The binder, a nanobody, covers a largely flat surface on 2,4-dihydroxyhept-2-ene-1,7-dioic acid aldolase from Alphaproteobacteria, made up of neighbouring β-strands and part of a flanking helix. All structures and changes in binding described here come from a computational model that assesses predicted interfaces, not from measurement.

Target sequence: MKTSTDIKTESAHKYIAQLCKHFAHKVESTFSIDHEAKTAEGLTKFPMGQAVFTAKDNVLSVRAECENEQACKAMQGVFDSHIVKFAFREELEYKWLIE

Starting nanobody: QVQLQESGGGLVQAGGSLRLSCAASERILSFAVMGWFRQGPGKEREFAAAITIIRGTTYYADSVKGRFTISRDNDKNTVYLQMNSLKPDDTAVYYCAAAKEVELSRIQLAEEYSYWGQGTQVTVSS

Predicted complex (target, then binder):
Amino acid sequence: MKTSTDIKTESAHKYIAQLCKHFAHKVESTFSIDHEAKTAEGLTKFPMGQAVFTAKDNVLSVRAECENEQACKAMQGVFDSHIVKFAFREELEYKWLIE
Amino acid sequence: QVQLQESGGGLVQAGGSLRLSCAASERILSFAVMGWFRQGPGKEREFAAAITIIRGTTYYADSVKGRFTISRDNDKNTVYLQMNSLKPDDTAVYYCAAAKEVELSRIQLAEEYSYWGQGTQVTVSS
């Protein structure tokens, strides 16, 4: 089961670095970043599933794969609670899709 | 602790080929980047090639472009360096390196890499 969102922000690449650095303290989490191109990609392996983050063209894309709908919603909650802390200078608008 | 083990080095005649392998003690998806550096006799260590693990984007030093190919096999936790058209100037100890985070504009810099193998000797005779 998959869940995804796309978030328009000029800081997409920076948020990916902050998210992945934070999660690396507890779980497998990595990232690469190009500050000049404002691109990034990251991967975090949570207990309930795996999330891939990408930044391109000022869009932060989250693509997660989870075992079931409950796991997907848990991953959405983990992302939501962390991005609000890093994006304290702006209000982000996004909606999750479950496939 | 993370361990990187190089293999495949040896003696080869100029114009020949070698394939180096770097086996990681954990999943290579736990790294953002893996790469190869080399140090020739009396020289400073220099960048040869790198690959980003998630997308597999490759980077090469100008001195090896077109002759060397870096690749990865996530299932075997291994990164490869295929070295073709070898020259005596390619003689060096080749080091595998990895990092869990990387600034791509600095991918050629040794200080970006936190994990290093012990090296494998490549000698190219004329």

Residues are numbered sequentially along each chain, not by an antibody scheme. At the start, the binder's CDR3 loop pairs backbone to backbone with the target strand at Phe31 and Ile33. CDR1 lies by target Glu28 and Lys45, and CDR2 covers target Glu41 to Leu43. Every substitution is in the binder, and each candidate is built from and compared with the baseline, the best design up to that point.

## Position 102

The first substitution is Val102 to Ile in CDR3. The valine forms backbone hydrogen bonds with target Phe31 and Ile33 and packs against target Ser32. Predicted binding is improved, and Ile102 enters the baseline. It keeps the same contacts, while binder Glu103 gains one with target Ile33. Isoleucine, like valine, is β-branched and suits a strand, and its extra carbon may seat the loop more snugly.

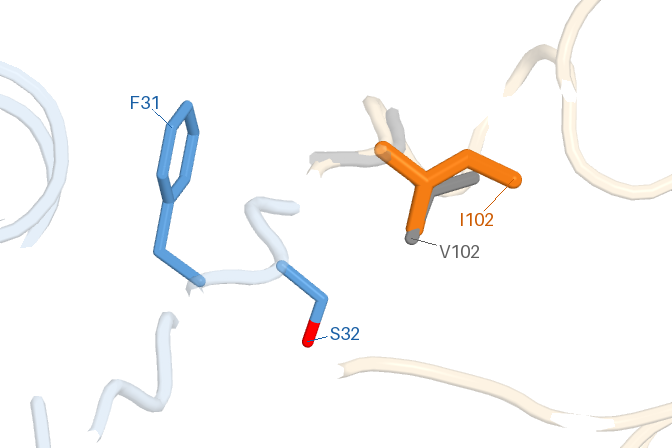
Val102 to Ile beside target Phe31 and Ser32, with the old side chain in gray, the new one in orange and target residues in blue. Only one of the repeated predictions is pictured each time, with dashes for its possible hydrogen bonds; only those that persist from model to model count as bonds in the text.

## Positions 29 and 30

In CDR1, Leu29 to Asn is paired with Ser30 to Ile. The leucine rests on target Leu43 and the serine on target Glu28. Predicted binding is essentially unchanged, so the baseline stands. Asn29 still meets Leu43 and adds a hydrogen bond to target Lys45, but Ile30 only grazes the surface. The gain and loss may cancel.

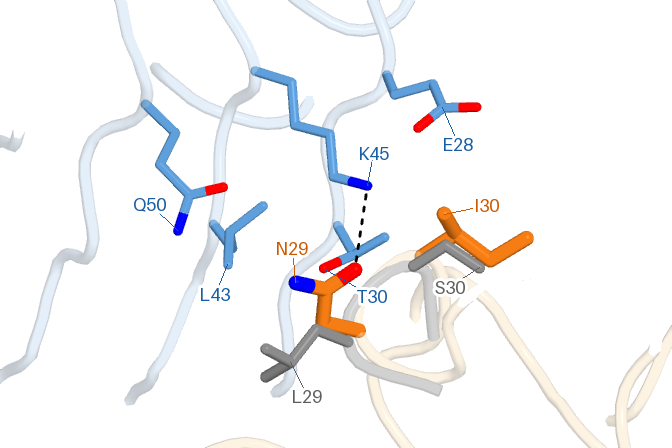
Leu29 to Asn and Ser30 to Ile near target Glu28, Leu43 and Lys45.

## Positions 55 and 57

This candidate carries Arg55 to Ser and Thr57 to Lys in CDR2. The arginine packs on target Glu41, with a salt bridge and a backbone hydrogen bond to it, while the threonine has no consistent partner. The pair comes out ahead in the prediction and is carried forward. Ser55 keeps the backbone bond and replaces the salt bridge with a hydrogen bond, and Lys57 makes no stable contact here. A short side chain may engage Glu41 at less cost in flexibility, though neither substitution is tested alone.

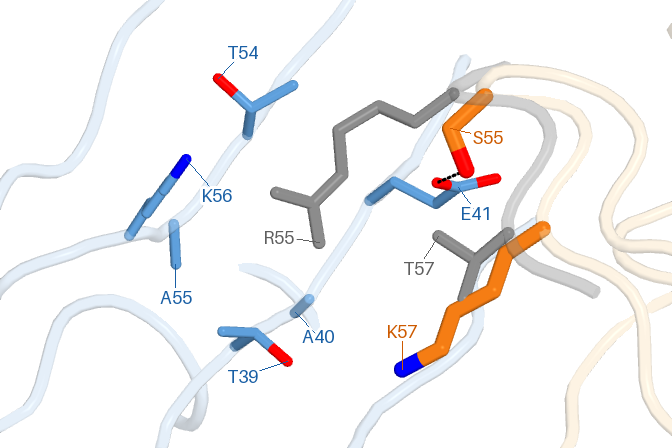
Arg55 to Ser and Thr57 to Lys near target Glu41, Thr54 and Lys56.

## Positions 27, 54, 103 and 104

Arg27 to Gln, Ile54 to Glu, Glu103 to Gln and Leu104 to Asn are combined. On the target, Arg27 bonds to Glu28 and Gln50, Ile54 covers Glu41 to Leu43, Glu103 touches Ile33 and His35, and Leu104 lies along Ser32 to Asp34. The candidate is far less likely to bind, by the model, and is dropped. No reliable pose emerges. Making both hydrophobic contact residues polar is a plausible cause, but it cannot be separated from the other changes.

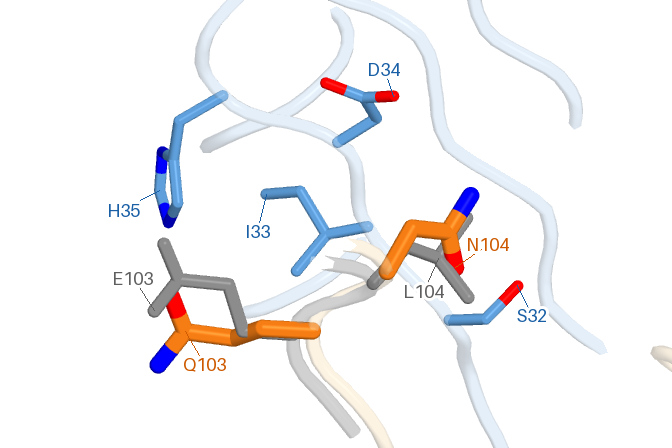
Leu104 to Asn and Glu103 to Gln along target Ser32 to His35.

## Position 32

Ala32 to Val enlarges a CDR1 residue that sits against target Phe31. The substitution is predicted to diminish binding sharply and is not kept. Valine also reaches target Ser32, but binder Arg27 loses its bond to target Gln50 and binder Ser30 its packing on target Glu28. The branched side chain probably wedges CDR1 away from the surface.

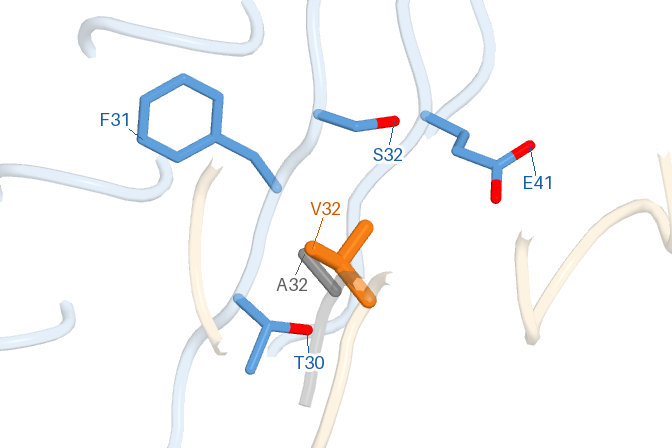
Ala32 to Val facing target Thr30, Phe31 and Ser32.

## Positions 99, 100, 101 and 103

CDR3 receives Ala99 to Val, Lys100 to Thr, Glu101 to Gln and Glu103 to Asp. Ala99 has no regular contact. On the target, Lys100 touches Thr30 and pairs with the Phe31 backbone, Glu101 touches Phe31 and forms a salt bridge with Lys21, and Glu103 meets Ile33 and His35.

In the prediction this candidate scores above the baseline, and all four substitutions are adopted. Gln101 gives up the salt bridge but hydrogen-bonds to the backbone of target Cys20 and Ser29 and packs on Thr30 and Phe31. Thr100 keeps the strand pairing, Asp103 keeps the Ile33 contact, and Val99 stays clear of the target. An amide can donate hydrogen bonds that a carboxylate cannot, which makes Gln101 a likely contributor, although its effect is not isolated.

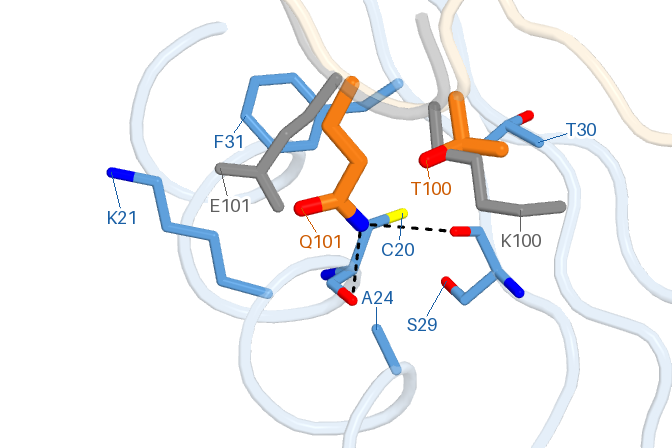
Glu101 to Gln and Lys100 to Thr near target Cys20, Lys21, Ser29, Thr30 and Phe31.

## Positions 30, 31, 55 and 100

Here the substitutions are Ser30 to Asn, Phe31 to Gly, Ser55 to Arg and Thr100 to Ile. The serines hydrogen-bond to target Glu28 and Glu41 respectively, binder Phe31 brushes target Thr30, and Thr100 pairs with the target strand. Predicted binding is greatly reduced, and the set is discarded. The Glu28 bond disappears, binder Leu29 leaves target Leu43, and Arg55 lies near the similarly charged target Lys56. That repulsion and a CDR1 loosened by glycine could both contribute.

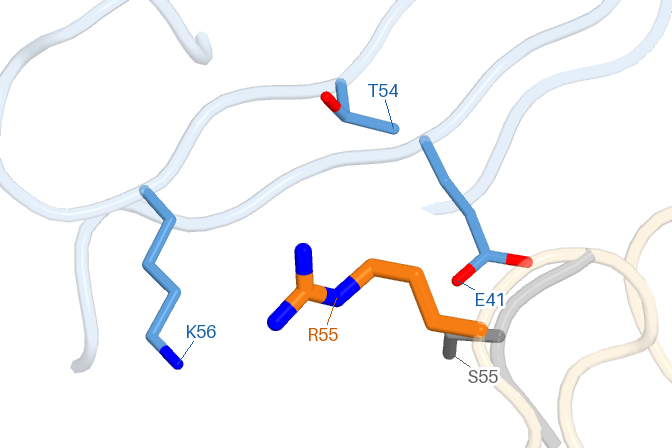
Ser55 to Arg near target Glu41, Thr54 and Lys56.

## Position 32 with the current CDR3

Ala32 to Val is applied to the updated baseline, where the alanine still packs on target Phe31. It comes out behind in the prediction and is not retained. Valine again extends to target Ser32, and this time binder Ile54 loses target Leu43 and binder Gln101 loses target Thr30. A penalty in both backgrounds suggests that there is little spare room here.

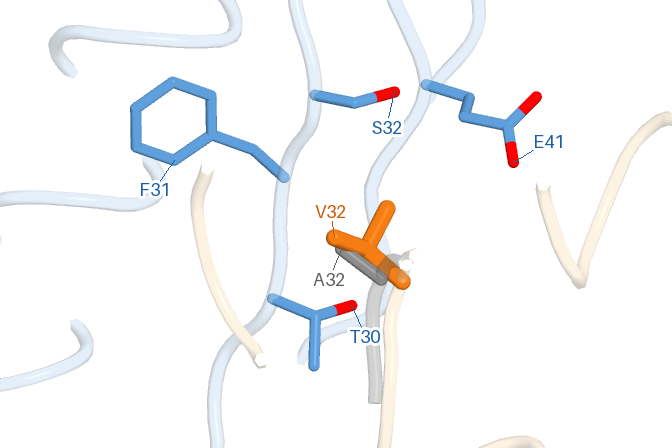
Ala32 to Val beside target Phe31, Ser32 and Glu41.

## Positions 55 and 100

Ser55 to Leu accompanies Thr100 to Arg. The serine hydrogen-bonds to target Glu41, and the threonine pairs with the backbone of target Phe31. The model sees no clear change in binding, and the baseline is retained. Both new residues preserve their backbone bonds. Leu55 packs on target Glu41 and Thr54, and binder Thr52 picks up a hydrogen bond to Glu41, perhaps compensating for the lost serine hydroxyl.

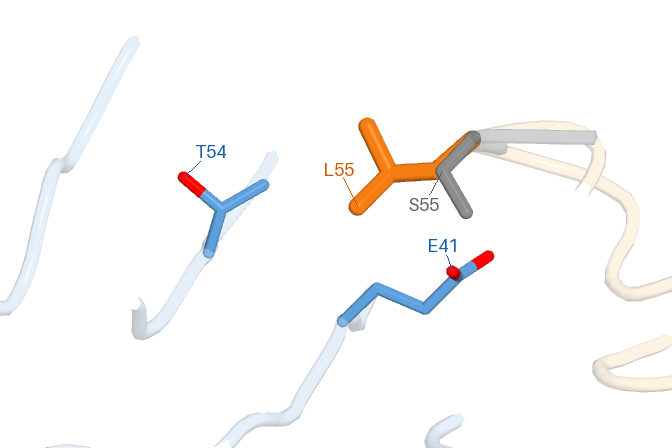
Ser55 to Leu beside target Glu41 and Thr54.

## Position 100

Thr100 to Arg is now made alone, at a residue whose only steady contact is its backbone bond to target Phe31. Predicted binding stays level, so threonine remains. Arginine makes the same bond and no other, which suggests that the main chain does the work here.

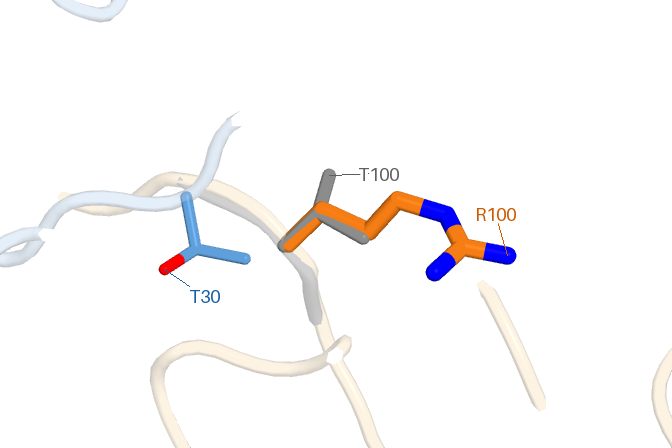
Thr100 to Arg near target Thr30.

## Positions 54, 100, 101 and 104

Ile54 to Lys joins Thr100 to Ser, Gln101 to Ile and Leu104 to Asn. Ile54 covers target Glu41 to Leu43 and Val52. The other three line the target's Thr30 to Ile33 stretch, with Gln101 also bonding to target Cys20 and Ser29. The candidate scores far below the baseline in the prediction and is rejected. The model cannot place it with confidence. Lost hydrophobic packing and the removal of the glutamine amide are both possible causes.

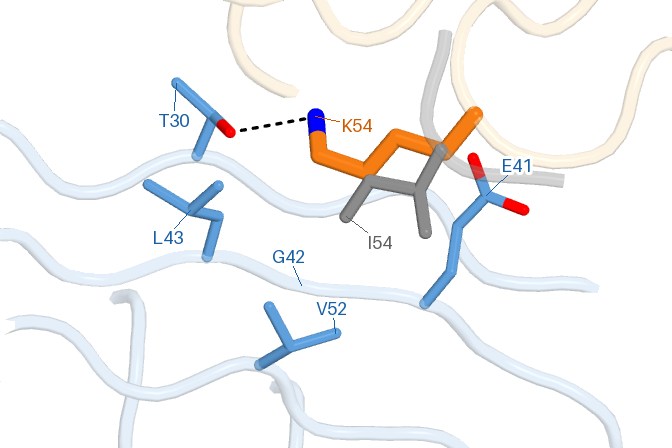
Ile54 to Lys near target Glu41, Gly42, Leu43 and Val52.

## Positions 31, 53, 100 and 103

The next candidate has Phe31 to Met, Ile53 to Arg, Thr100 to Trp and Asp103 to Glu. The first two residues only skim target Thr30 and Glu41 respectively, while Thr100 bonds to the target strand and Asp103 touches target Ile33. The set is predicted to diminish binding severely, and none of it is kept. Trp100 spreads over target Glu28 and Thr30, and Glu103 reaches target His35, but binder Leu29 and Ile54 both lose target Leu43. The added bulk may lift the binder off that hydrophobic patch.

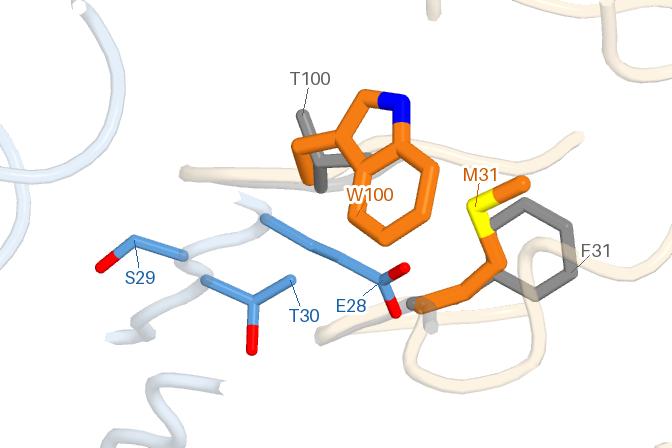
Thr100 to Trp and Phe31 to Met near target Glu28, Ser29 and Thr30.

## Position 104

Leu104 to Arg changes a residue that packs on target Ser32 and Ile33 and pairs with the Ile33 backbone. Binding is predicted to be about the same, and leucine stays. Arginine keeps those contacts, adding a hydrogen bond to target Ser32 and a salt bridge to target Glu41. Its aliphatic stem apparently substitutes for leucine, while the new polar bonds may only repay the cost of shedding water.

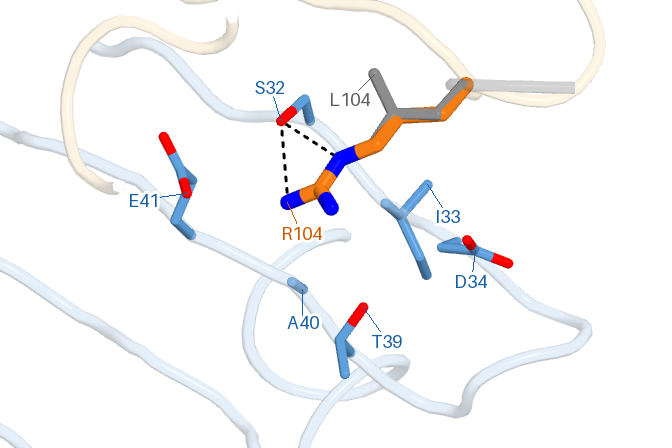
Leu104 to Arg near target Ser32, Ile33 and Glu41.

## Positions 101 and 104

Gln101 to Asn is combined with Leu104 to Tyr. The glutamine bonds to the backbone of target Cys20 and Ser29, and the leucine lies on target Ser32 and Ile33. This pair falls far behind in the prediction and is set aside. Asn101, apparently too short to make those bonds, retains only its packing on target Phe31. Tyr104 hydrogen-bonds to target Ser32 and reaches Asp34, but binder Leu29, Ile54 and Ile102 each lose packing, suggesting a wider shift.

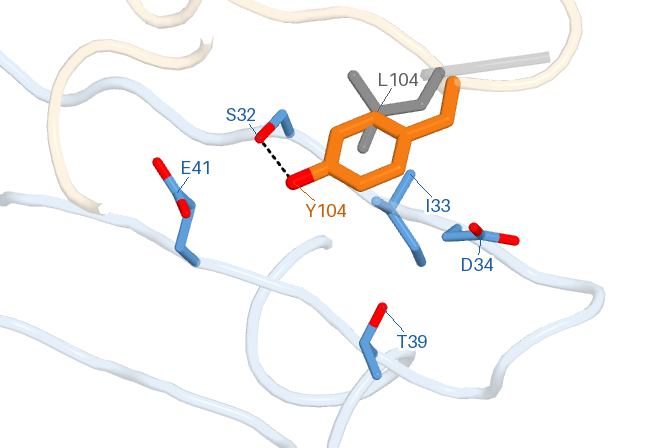
Leu104 to Tyr near target Ser32, Ile33 and Asp34.

## Positions 32 and 52

Ala32 to His comes with Thr52 to Ser. The alanine contacts target Phe31, and the threonine lightly touches target Ser32 and Glu41. Predicted binding is much reduced, leaving the baseline in place. His32 packs widely and hydrogen-bonds to target Ser32 and Glu41, and Ser52 also bonds to Glu41. However, binder Ile54 loses its hold on target Glu41 and Val52. As with valine, a larger residue at position 32 seems to gain contacts by displacing others.

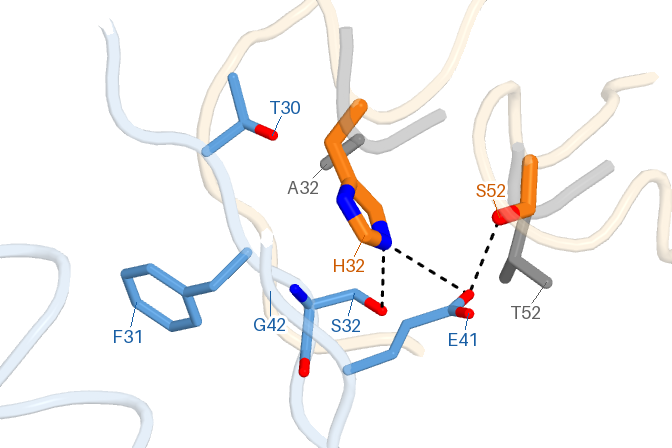
Ala32 to His and Thr52 to Ser near target Phe31, Ser32 and Glu41.

## Position 104 on its own

Leu104 to Tyr is tested singly, replacing the side chain that covers target Ser32 and Ile33. The candidate is less likely to bind, by the model, and is not adopted. Tyrosine keeps the backbone bond but trades that packing for contact with target Asp34. A rigid ring may fit less well than leucine or flexible arginine. The penalty is milder than with Asn101 present, implying that shortening Gln101 carries its own cost.

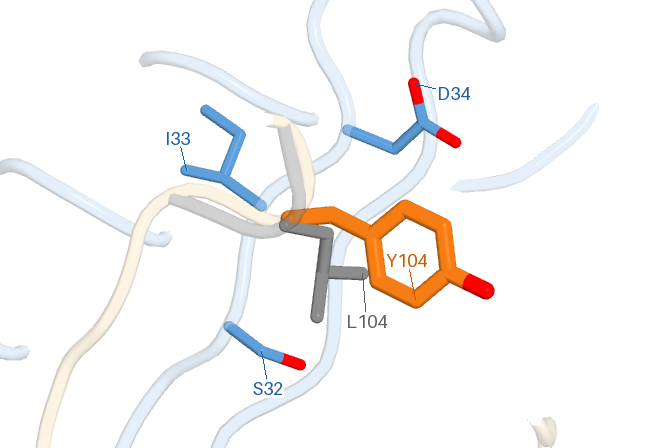
Leu104 to Tyr along target Ser32, Ile33 and Asp34.

## Positions 27 and 54

Arg27 to Lys is made alongside Ile54 to Glu. The arginine hydrogen-bonds to target Gln50 close to the positive Lys45, and the isoleucine covers target Glu41 to Leu43 and Val52. Predicted binding is reduced, and both are dropped. Lys27 finds no lasting partner. Glu54 loses target Gly42 and Leu43 and brings a negative charge next to target Glu41. Either change could account for the decline.

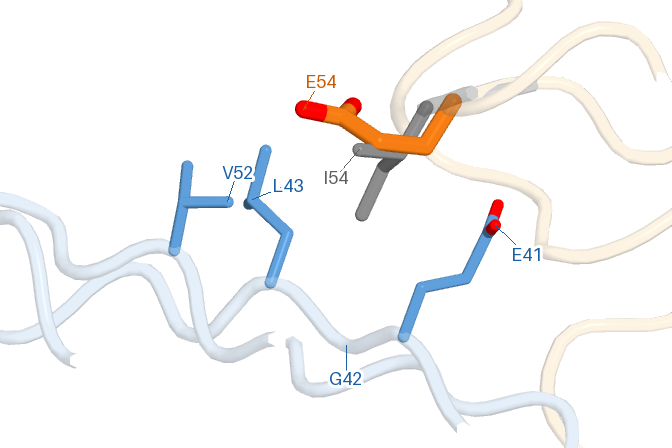
Ile54 to Glu near target Glu41, Gly42, Leu43 and Val52.

## Positions 100 and 103

Thr100 to Tyr and Asp103 to Asn alter residues that respectively bond to the backbone of target Phe31 and pack on target Ile33. The prediction puts this candidate far below the baseline, which is kept. Both contacts persist, and Tyr100 adds packing on target Thr30, so the contacts do not explain the loss.

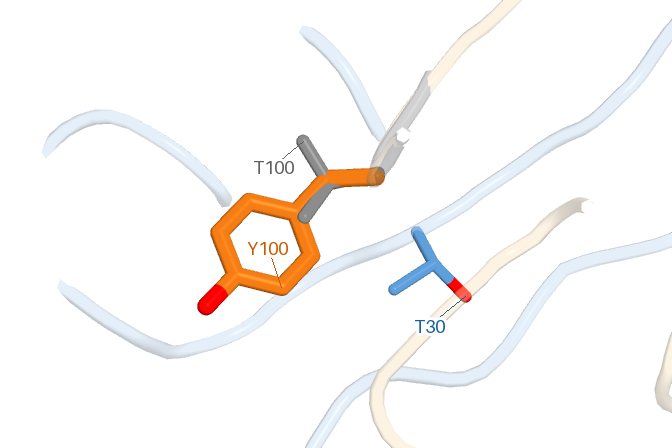
Thr100 to Tyr near target Thr30.

## Positions 29, 33, 54 and 103

The substitutions are Leu29 to His, Val33 to Tyr, Ile54 to Lys and Asp103 to Trp. Leu29 and Ile54 share target Leu43, Val33 grazes target Ser32, and Asp103 meets target Ile33. The candidate is predicted to be far less likely to bind and is discarded. It yields no dependable pose. Replacing both partners of Leu43 while adding two large rings may be too disruptive, though no single cause can be assigned.

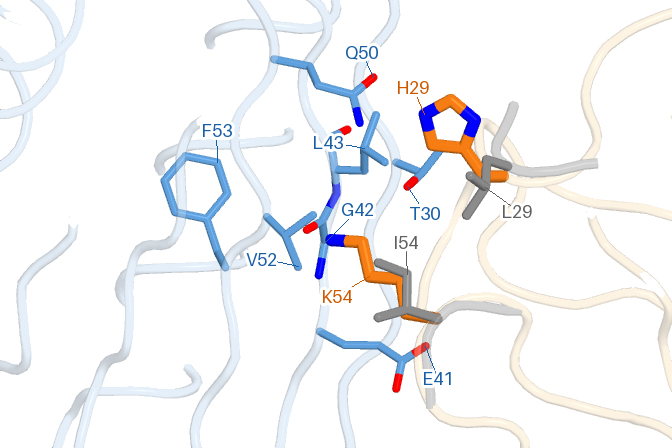
Ile54 to Lys and Leu29 to His, overlaid on the baseline pose, near target Leu43, Gln50 and Val52.

## What the predictions favor

The best design carries Arg55 to Ser, Thr57 to Lys, Ala99 to Val, Lys100 to Thr, Glu101 to Gln, Val102 to Ile and Glu103 to Asp. Its predicted binding is far better than that of the starting nanobody, and its interface is modelled with confidence. In this model, Lys57 also forms a salt bridge with target Asp34.

Final sequence: QVQLQESGGGLVQAGGSLRLSCAASERILSFAVMGWFRQGPGKEREFAAAITIISGKTYYADSVKGRFTISRDNDKNTVYLQMNSLKPDDTAVYYCAAVTQIDLSRIQLAEEYSYWGQGTQVTVSS

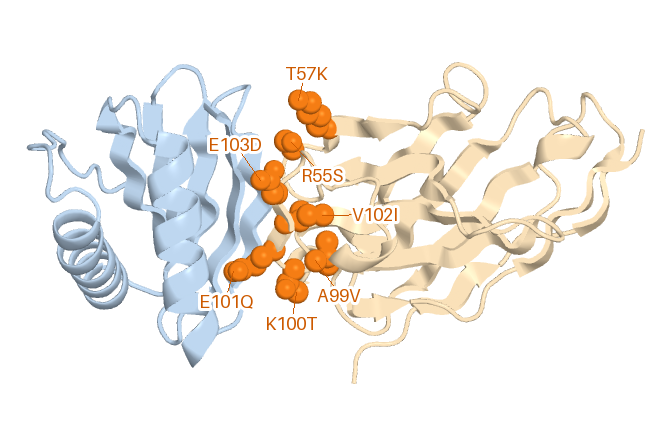
The final complex, with the target in pale blue, the binder in pale orange and side chains that differ from the start as orange spheres.

The predictions favor a CDR3 that pairs with the target backbone at Phe31 and Ile33 through binder positions 100, 102 and 104. Isoleucine is preferred over valine at 102. Position 100 accepts threonine or arginine, and 104 accepts leucine or arginine but fares worse with tyrosine. Glutamine at 101 has the length and hydrogen-bond donor to reach target Cys20 and Ser29.

Beside this strand, the model favors a small alanine at binder position 32 and hydrophobic Ile54 and Leu29 over target Leu43, although Asn29 is tolerated in one pairing. Binder Ser55 suits target Glu41, with leucine apparently an equal alternative, and binder Arg27 supplies a bond to target Gln50.

The clearest thing to avoid is added bulk at position 32. Charged residues at 54, aromatic rings at 100 and loss of the acid at 103 also accompany poorer predictions, but only in combination with other substitutions. On this surface, the predictions reward keeping the strand pairing and hydrophobic packing intact more than adding salt bridges or larger side chains.